Researcher: The target is a Crp/Fnr family transcriptional regulator from Actinomycetes, possibly just one domain: MLAQLSPAASTEFLALGTARVVTANTVLLHEGERSNHVLLLVNGCVKVTAAAQDGRVALLAIRVGGDLVGELGSLDDQPRSATVTTVGKVWLRVITQASFHEFLARRSDAALAISKSVATKLRWATRRRVDFSGCEVRVRLARVLVELAEGYGRTTSDGVVIGVSLTQPELAALVGAAEPTVHKALAALRHDEVLSTGYRRTTIRDYPALRAMAGVDLAS

The starting nanobody is: QVQLQESGGGLVQAGGSLRLSCAASAAIFSKHIMGWYRQAPGKERAAAAAAGPGLEPAAADSVKGRFTISRDNAKNTVYLQMNSLKPEDTAVYYCAADELFGSGVDYWGQGTQVTVSS

Predicted structure:
Amino acid sequence: MLAQLSPAASTEFLALGTARVVTANTVLLHEGERSNHVLLLVNGCVKVTAAAQDGRVALLAIRVGGDLVGELGSLDDQPRSATVTTVGKVWLRVITQASFHEFLARRSDAALAISKSVATKLRWATRRRVDFSGCEVRVRLARVLVELAEGYGRTTSDGVVIGVSLTQPELAALVGAAEPTVHKALAALRHDEVLSTGYRRTTIRDYPALRAMAGVDLAS
Amino acid sequence: QVQLQESGGGLVQAGGSLRLSCAASAAIFSKHIMGWYRQAPGKERAAAAAAGPGLEPAAADSVKGRFTISRDNAKNTVYLQMNSLKPEDTAVYYCAADELFGSGVDYWGQGTQVTVSS
């Protein structure tokens, strides 16, 4: 989101509110809470989760530096839709609703960028719903991994590194499949050397093969 | 391969002060949030303080008011002034460079030991 702003707009946004450095595994927002402040992620990674009716926790999304969390509650005054928890260290700005709304009113370019960000998040969620009804698990897993690589990946000599540690239950939640099924699909990808896993990271070693498996060929 | 160079660690008595330094290349320093992490024995590495180019610095709650991070843009150096040191501040302190809008640390220093005796 912030990378889409002009330097002047980005600088102004990064000056709002109060700076905080937050350690790993800290809850920033609790699902159902009636707070309305916004968190601007300057650097780091958070997990967005919600409780299922059976009490299990489903991973809904990953957010990284340059993005907002809690903006829906600030925009629509509804209770927090999800719990937001830090993965590692996070540097962020805590911005009151009033300051956020004033900033949007002053800067139409910032308002447009946030609208595009919300649209991107909605498209991602919609794609997951479509895939759940129409795709094999290995295809859905490949699509999730491609999207994580495009959104959060870093190109290195070893491949595209996704620097976010996901547990198998969390990845299964994103894919919309049972854990044993996702485990089997991951094992196949590792065996075929399409990806490798390590401490706190996944490396995509054959990105063209992964994209082909996902049915994605983005000529860019 | 050393992109960040720490100095200034050592042994100090409780209540004392130390100043850590971390020099970086101009290319790294101008585009990164410079920060200090620490790793106490048996614990995970945790952020202590961070300062980005043109941004208000931030410190973790556990050291707020005692540790101050500052940037010297002319020398491409970030400093951590540590005052009122306690034995629980004993750790290896790492300089780090985090790209803005990234998800992790791009570069780590080799670490410098700080030991606070009682």

Where does it sit?

Modeller: All structures and outcomes here are computed, not measured, and numbering is sequential along each chain. CDR2 covers target L14, V21 and W91, while CDR3 runs past target V42–G44 and V64–G66 toward L2. Target K89 and R93 form salt bridges with binder D98 and E56. This design is our first template, the best so far, against which mutants are compared.

Researcher: What does A50F/F101M do?

Modeller: It ranks worse. In the template, A50 in CDR2 touches target W91, and F101 in CDR3 lies against target L2, L14, G65 and G66. The mutant has no reliable placement, so contacts cannot explain the drop.

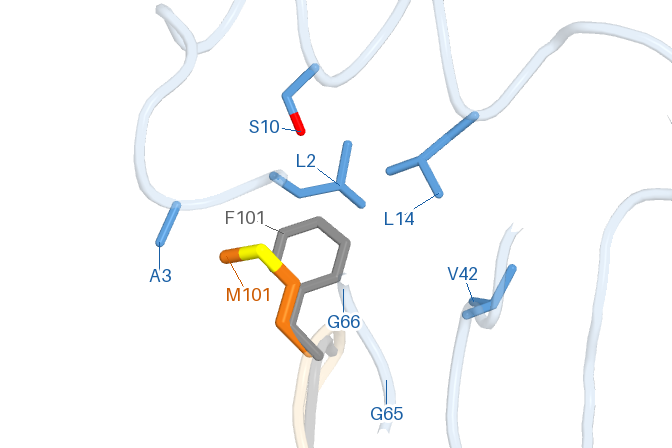
F101M near target L2, L14 and G66, with the old side chain gray, the new one orange and target residues blue. Here and below, any dashes link polar atoms that lie close in one sampled model; the text follows the consensus of the predictions, so the two can differ.

Researcher: And A50F/D98E/F101M/S103M?

Modeller: The predicted effect is positive, and this becomes the template. F50 spans target V21, K89 and W91, E98 keeps the K89 salt bridge, and M101 gives up L14. M103 reaches beyond target V64 to Y152 and V164, a greasy patch suited to methionine. Since A50F/F101M alone ranks worse, D98E, S103M or both apparently make the difference.

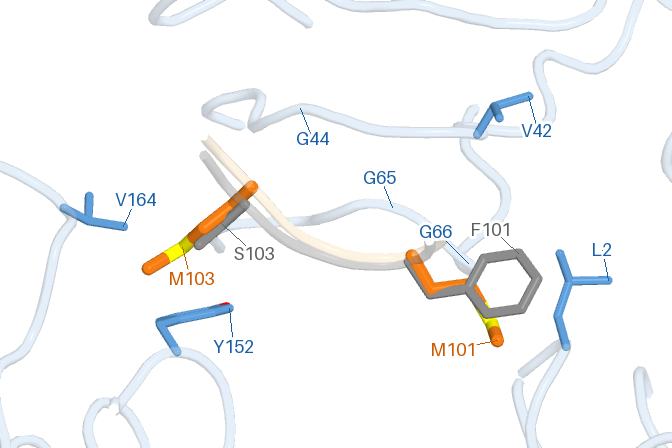
F101M and S103M with target L2, G66, Y152 and V164.

Researcher: What about E99R/M103S, in CDR3?

Modeller: It is predicted to be beneficial and is carried forward. S103 trades the hydrophobic patch for target G44, while R99 keeps the backbone hydrogen bond to target N43 but brings a like charge near R154. The contacts don't explain this gain.

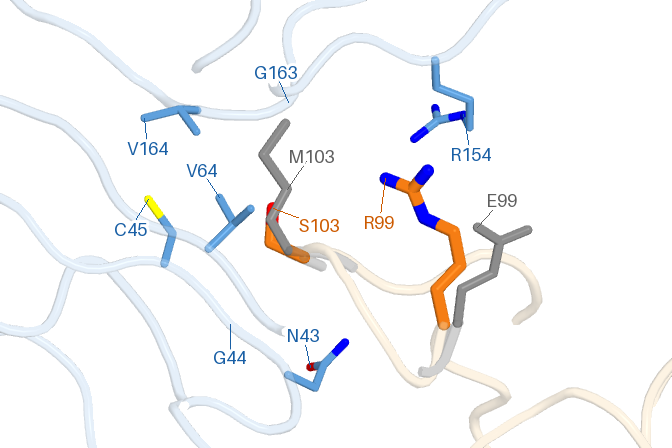
M103S and E99R with target N43, G44, V64 and R154.

Researcher: How does A51K/L55Y/A58G/R99K fare?

Modeller: It ranks far worse, with no dependable pose. Template A51, L55 and A58 all border target W91, A51 only marginally. Added charge, extra bulk or a lost methyl could each disturb that surface.

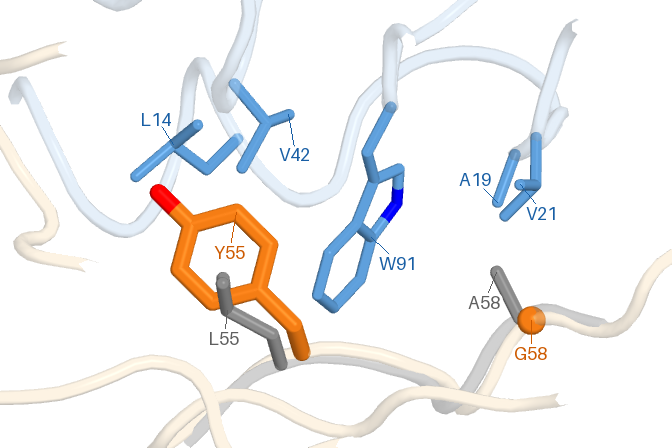
L55Y and A58G, overlaid on the template's pose, near target L14 and W91.

Researcher: And F50Y/E56F/R99L/D106G?

Modeller: It is a much poorer predicted binder, and its position is uncertain. E56F removes the acid paired with target R93, and F50Y adds a hydroxyl to a well-packed ring. D106 has no lasting target contact to lose.

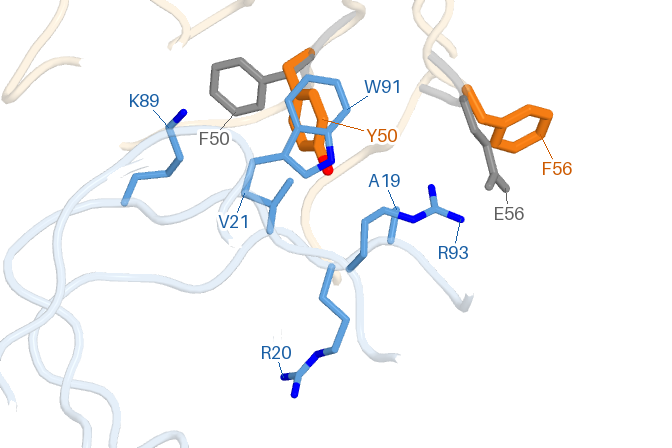
F50Y and E56F, overlaid on the template's pose, with target V21, K89, W91 and R93.

Researcher: What happens with S103M/G104S?

Modeller: The predicted effect is negative. M103 regains the patch around target Y152, but backbone hydrogen bonds from binder R99 to target N43 and binder G102 to target G65 disappear. New polar contacts, including binder D106 with target R154, don't compensate. Perhaps the loop needs glycine's flexibility at 104.

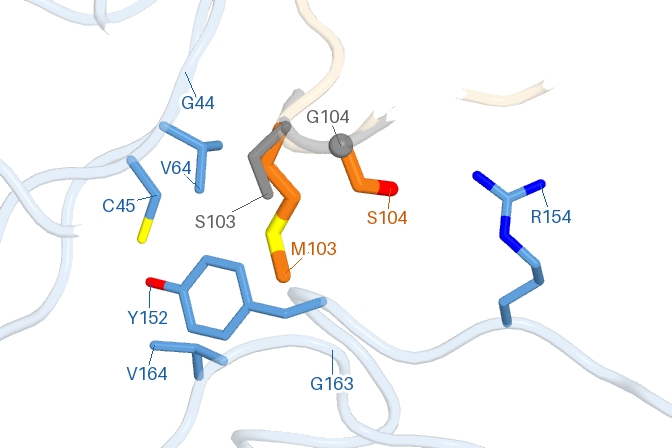
S103M and G104S with target V64, Y152, R154 and V164.

Researcher: And F50A/S103G?

Modeller: It is expected to be a much weaker binder and finds no convincing pose. It removes the ring covering target V21, K89 and W91, along with the serine beside G44.

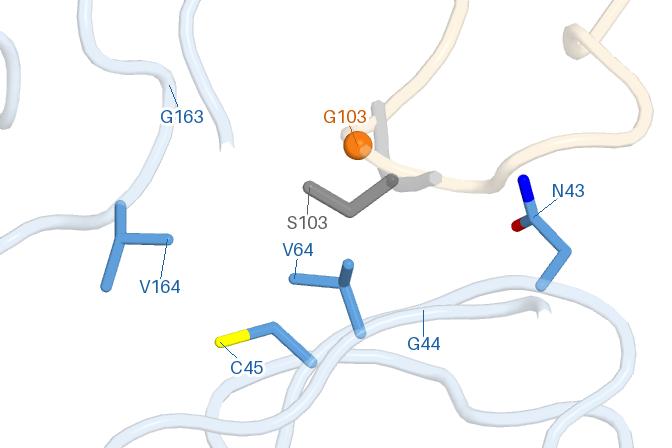
S103G, overlaid on the template's pose, near target G44 and V64.

Researcher: What about I33L/L55M/L100R/S103T?

Modeller: This ranks far worse, without a trustworthy placement. I33 in CDR1 and L55 both rest against target W91, and L100 grazes target V42. Reshaping the first two or putting a charge near that valine might be responsible.

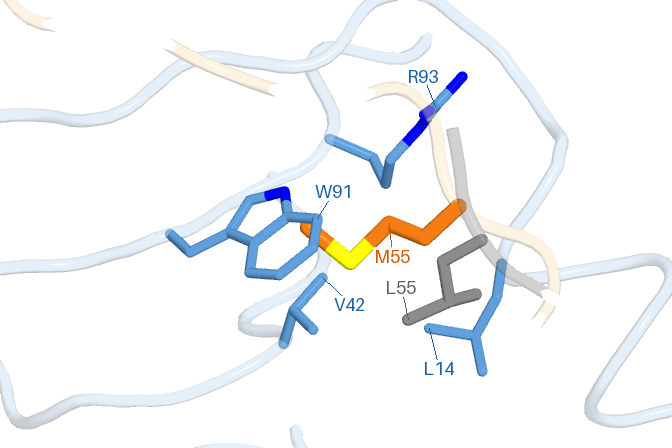
L55M, overlaid on the template's pose, with target L14 and W91.

Researcher: How about E98L/L100V?

Modeller: It is predicted to be strongly deleterious, and the pose is unresolved. Leucine cannot replace E98's salt bridge to target K89, a plausible cause, though L100 is shortened too.

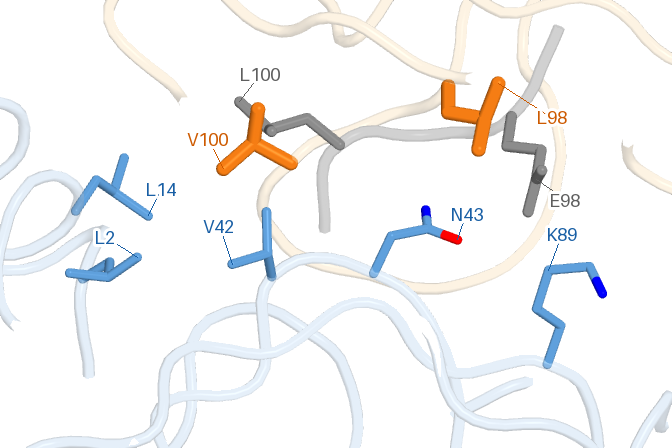
L100V and E98L with target V42, N43 and K89.

Researcher: And A59D/R99M?

Modeller: It ranks far worse, although the contacts hardly change. Binder 59 still brushes target V21, and M99 keeps the backbone bond to N43. Removing the like charge near target R154 evidently isn't enough to help this pair.

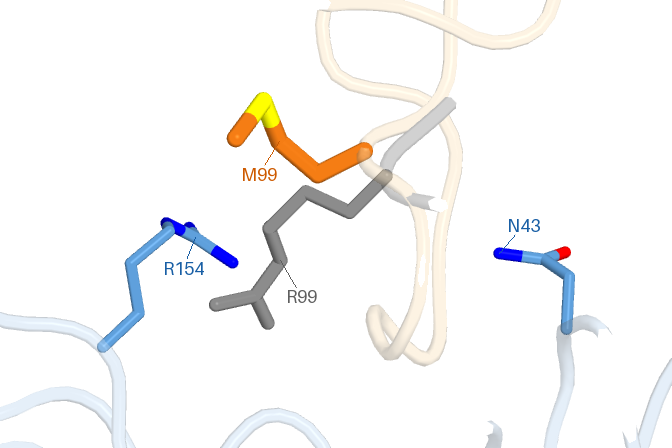
R99M with target N43 and R154.

Researcher: What does F50E/M101W do?

Modeller: The predicted effect is strongly negative, with no credible pose. Glutamate would put a charge against target V21 and W91, and tryptophan may crowd M101's place beside target L2, A3 and G66.

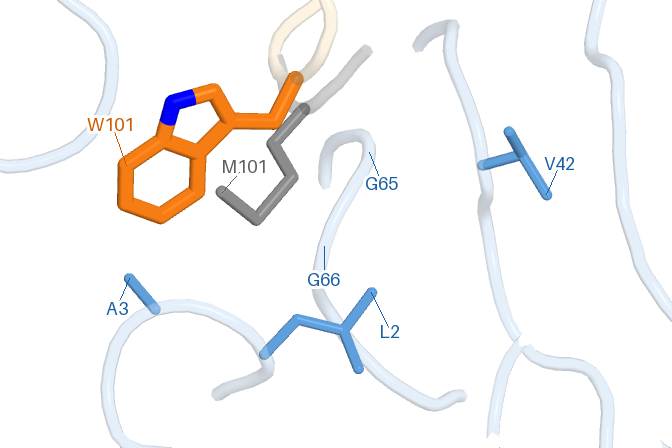
M101W, overlaid on the template's pose, with target L2, A3 and G66.

Researcher: And F50M/A58I/E98H?

Modeller: It is a far poorer predicted binder that cannot be placed reliably. It loses both the ring and the acid that meet target K89, and enlarges A58 beside W91. Any of these could matter.

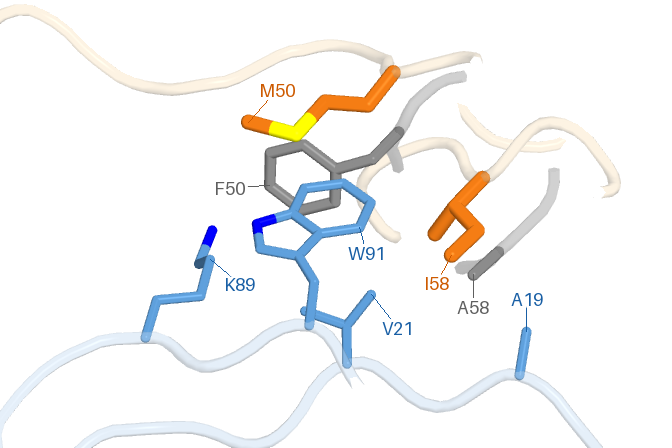
A58I and F50M with target V21, K89 and W91.

Researcher: What about I33L/L55V/R99E/M101F?

Modeller: It ranks far worse. L33 and V55 keep their predecessors' partners, E99 still bonds to target N43 through its backbone, and F101 exchanges target A3 for L14. The contacts offer no clear reason for the drop.

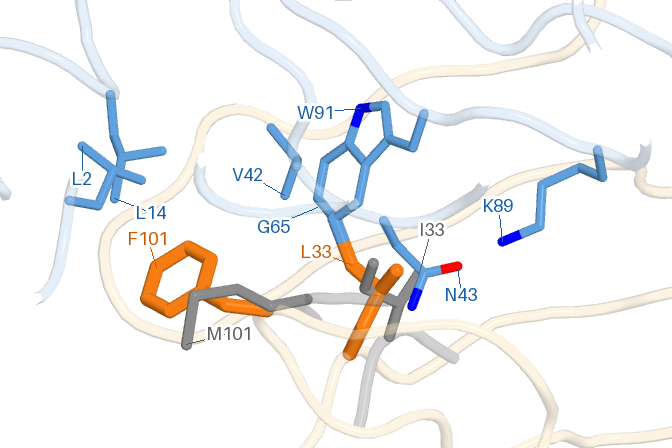
M101F and I33L with target L2, L14, N43 and W91.

Researcher: How does H32Y/S103M/V105T fare?

Modeller: It is expected to be a stronger binder and becomes the template. Neither binder 32 nor 105 contacts the target consistently, before or after. M103 nestles against target V64, Y152, G163 and V164. Binder G104 gains a backbone hydrogen bond to target N43, binder L100 meets L14, and framework D61 pairs with target R20. Compared with S103M/G104S, this hints that methionine benefits from keeping G104, though the other two mutations may contribute.

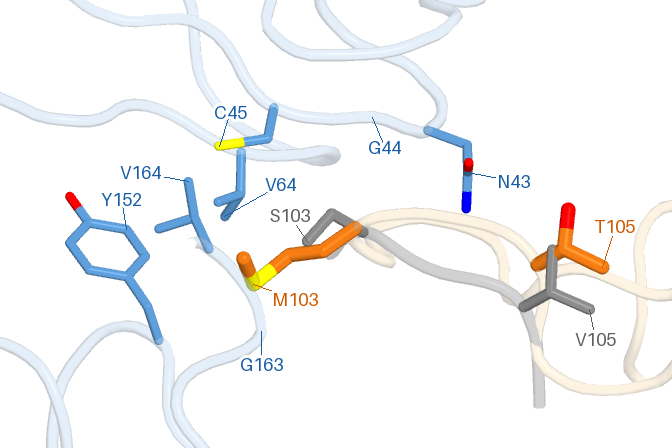
S103M and V105T with target N43, V64, Y152 and V164.

Researcher: And I33V/R99K?

Modeller: Conservative as it looks, it is predicted to be strongly deleterious. V33 still touches target W91, and K99 keeps the backbone bond to N43. Binder D61 loses its bridge to target R20, but that hardly explains so large a fall.

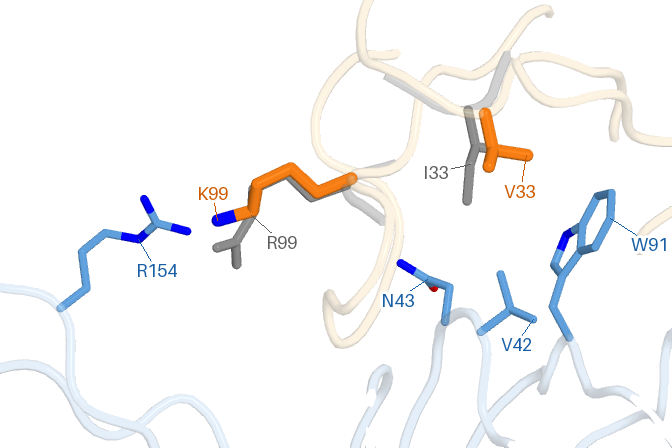
R99K and I33V with target N43, W91 and R154.

Researcher: What about F50L/G102N/G104A?

Modeller: It ranks far worse, with no settled pose. Both template glycines make backbone hydrogen bonds, G102 to target G44 and G65, and G104 to N43. Side chains may obstruct that close approach, although F50's ring is also lost.

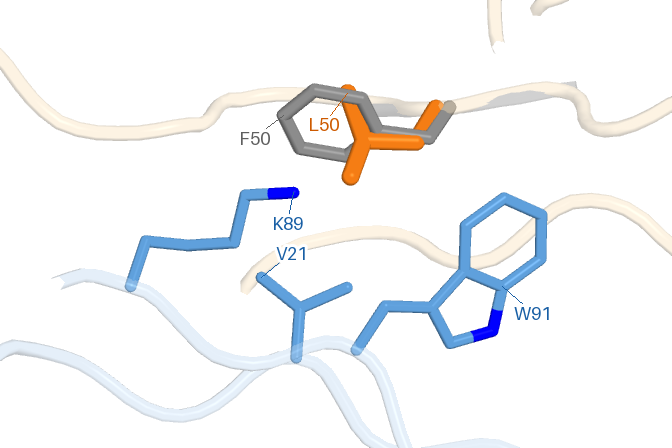
F50L, overlaid on the template's pose, with target V21, K89 and W91.

Researcher: And R99E/M101F/M103G?

Modeller: It is expected to bind much more weakly, and its placement is doubtful. Glycine abandons the patch around target Y152, while F101 replaces the flexible methionine beside target L2 and A3. R99E/M101F recurs from an earlier poor mutant, so glycine need not be the cause.

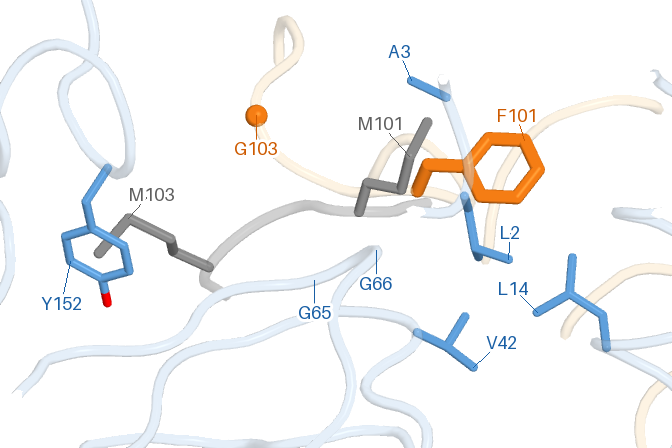
M101F and M103G with target L2, A3, G66 and Y152.

Researcher: What does L55R/A59G do?

Modeller: The predicted effect is strongly negative. L55 lies against target L14 and W91, whereas R55 holds no lasting contact, probably because a charged side chain suits that oily surface poorly. G59 still skims target V21. Binder E56 and A58 gain target A19, but several CDR3 contacts loosen.

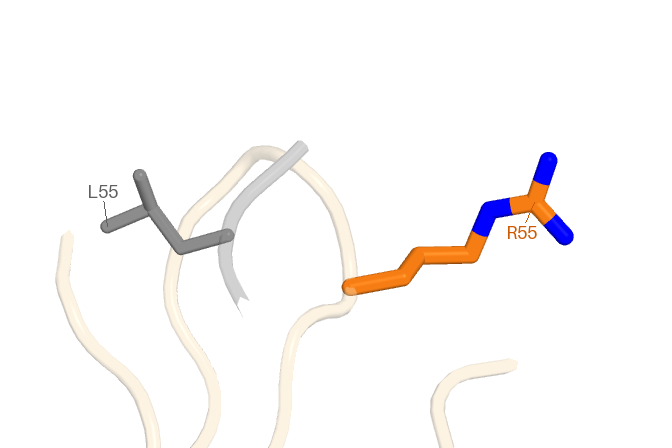
L55R, with the old binder overlaid on the new pose and no target residue close enough to draw.

Researcher: Which design is best overall?

Modeller: The one carrying H32Y/A50F/D98E/E99R/F101M/S103M/V105T ranks far better than the start and has a confidently predicted interface: QVQLQESGGGLVQAGGSLRLSCAASAAIFSKYIMGWYRQAPGKERAAAAFAGPGLEPAAADSVKGRFTISRDNAKNTVYLQMNSLKPEDTAVYYCAAERLMGMGTDYWGQGTQVTVSS

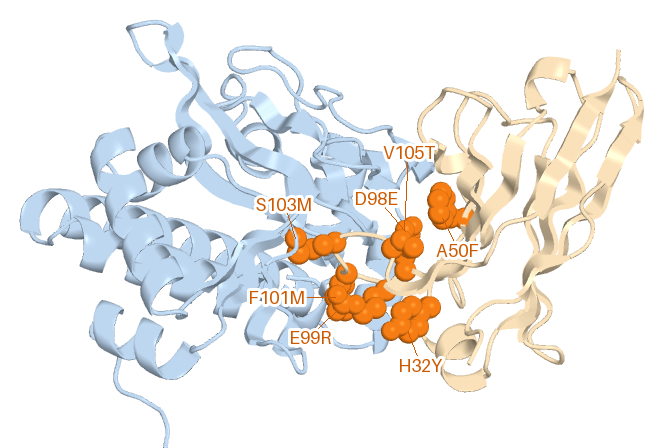
The final complex, target pale blue and binder pale orange, with side chains that differ from the start as orange spheres.

Researcher: So what does this target want?

Modeller: The predictions favor a hydrophobic cover for target W91, made of binder I33, F50, L55 and a small A58, with acids at binder 56, 61 and 98 facing target R93, R20 and K89. In CDR3 they favor methionine at 101 against target L2 and A3, and glycines at 102 and 104, where the backbone bonds to the target. Methionine at 103 fills the patch by target Y152, though its benefit depends on context. Arginine at 99 is retained despite target R154, for reasons the contacts don't reveal.

They disfavor mutants that put charge at 50 or 55, remove the acid at 56 or 98, or replace those glycines. Every mutation comes with others, so these preferences remain inferences.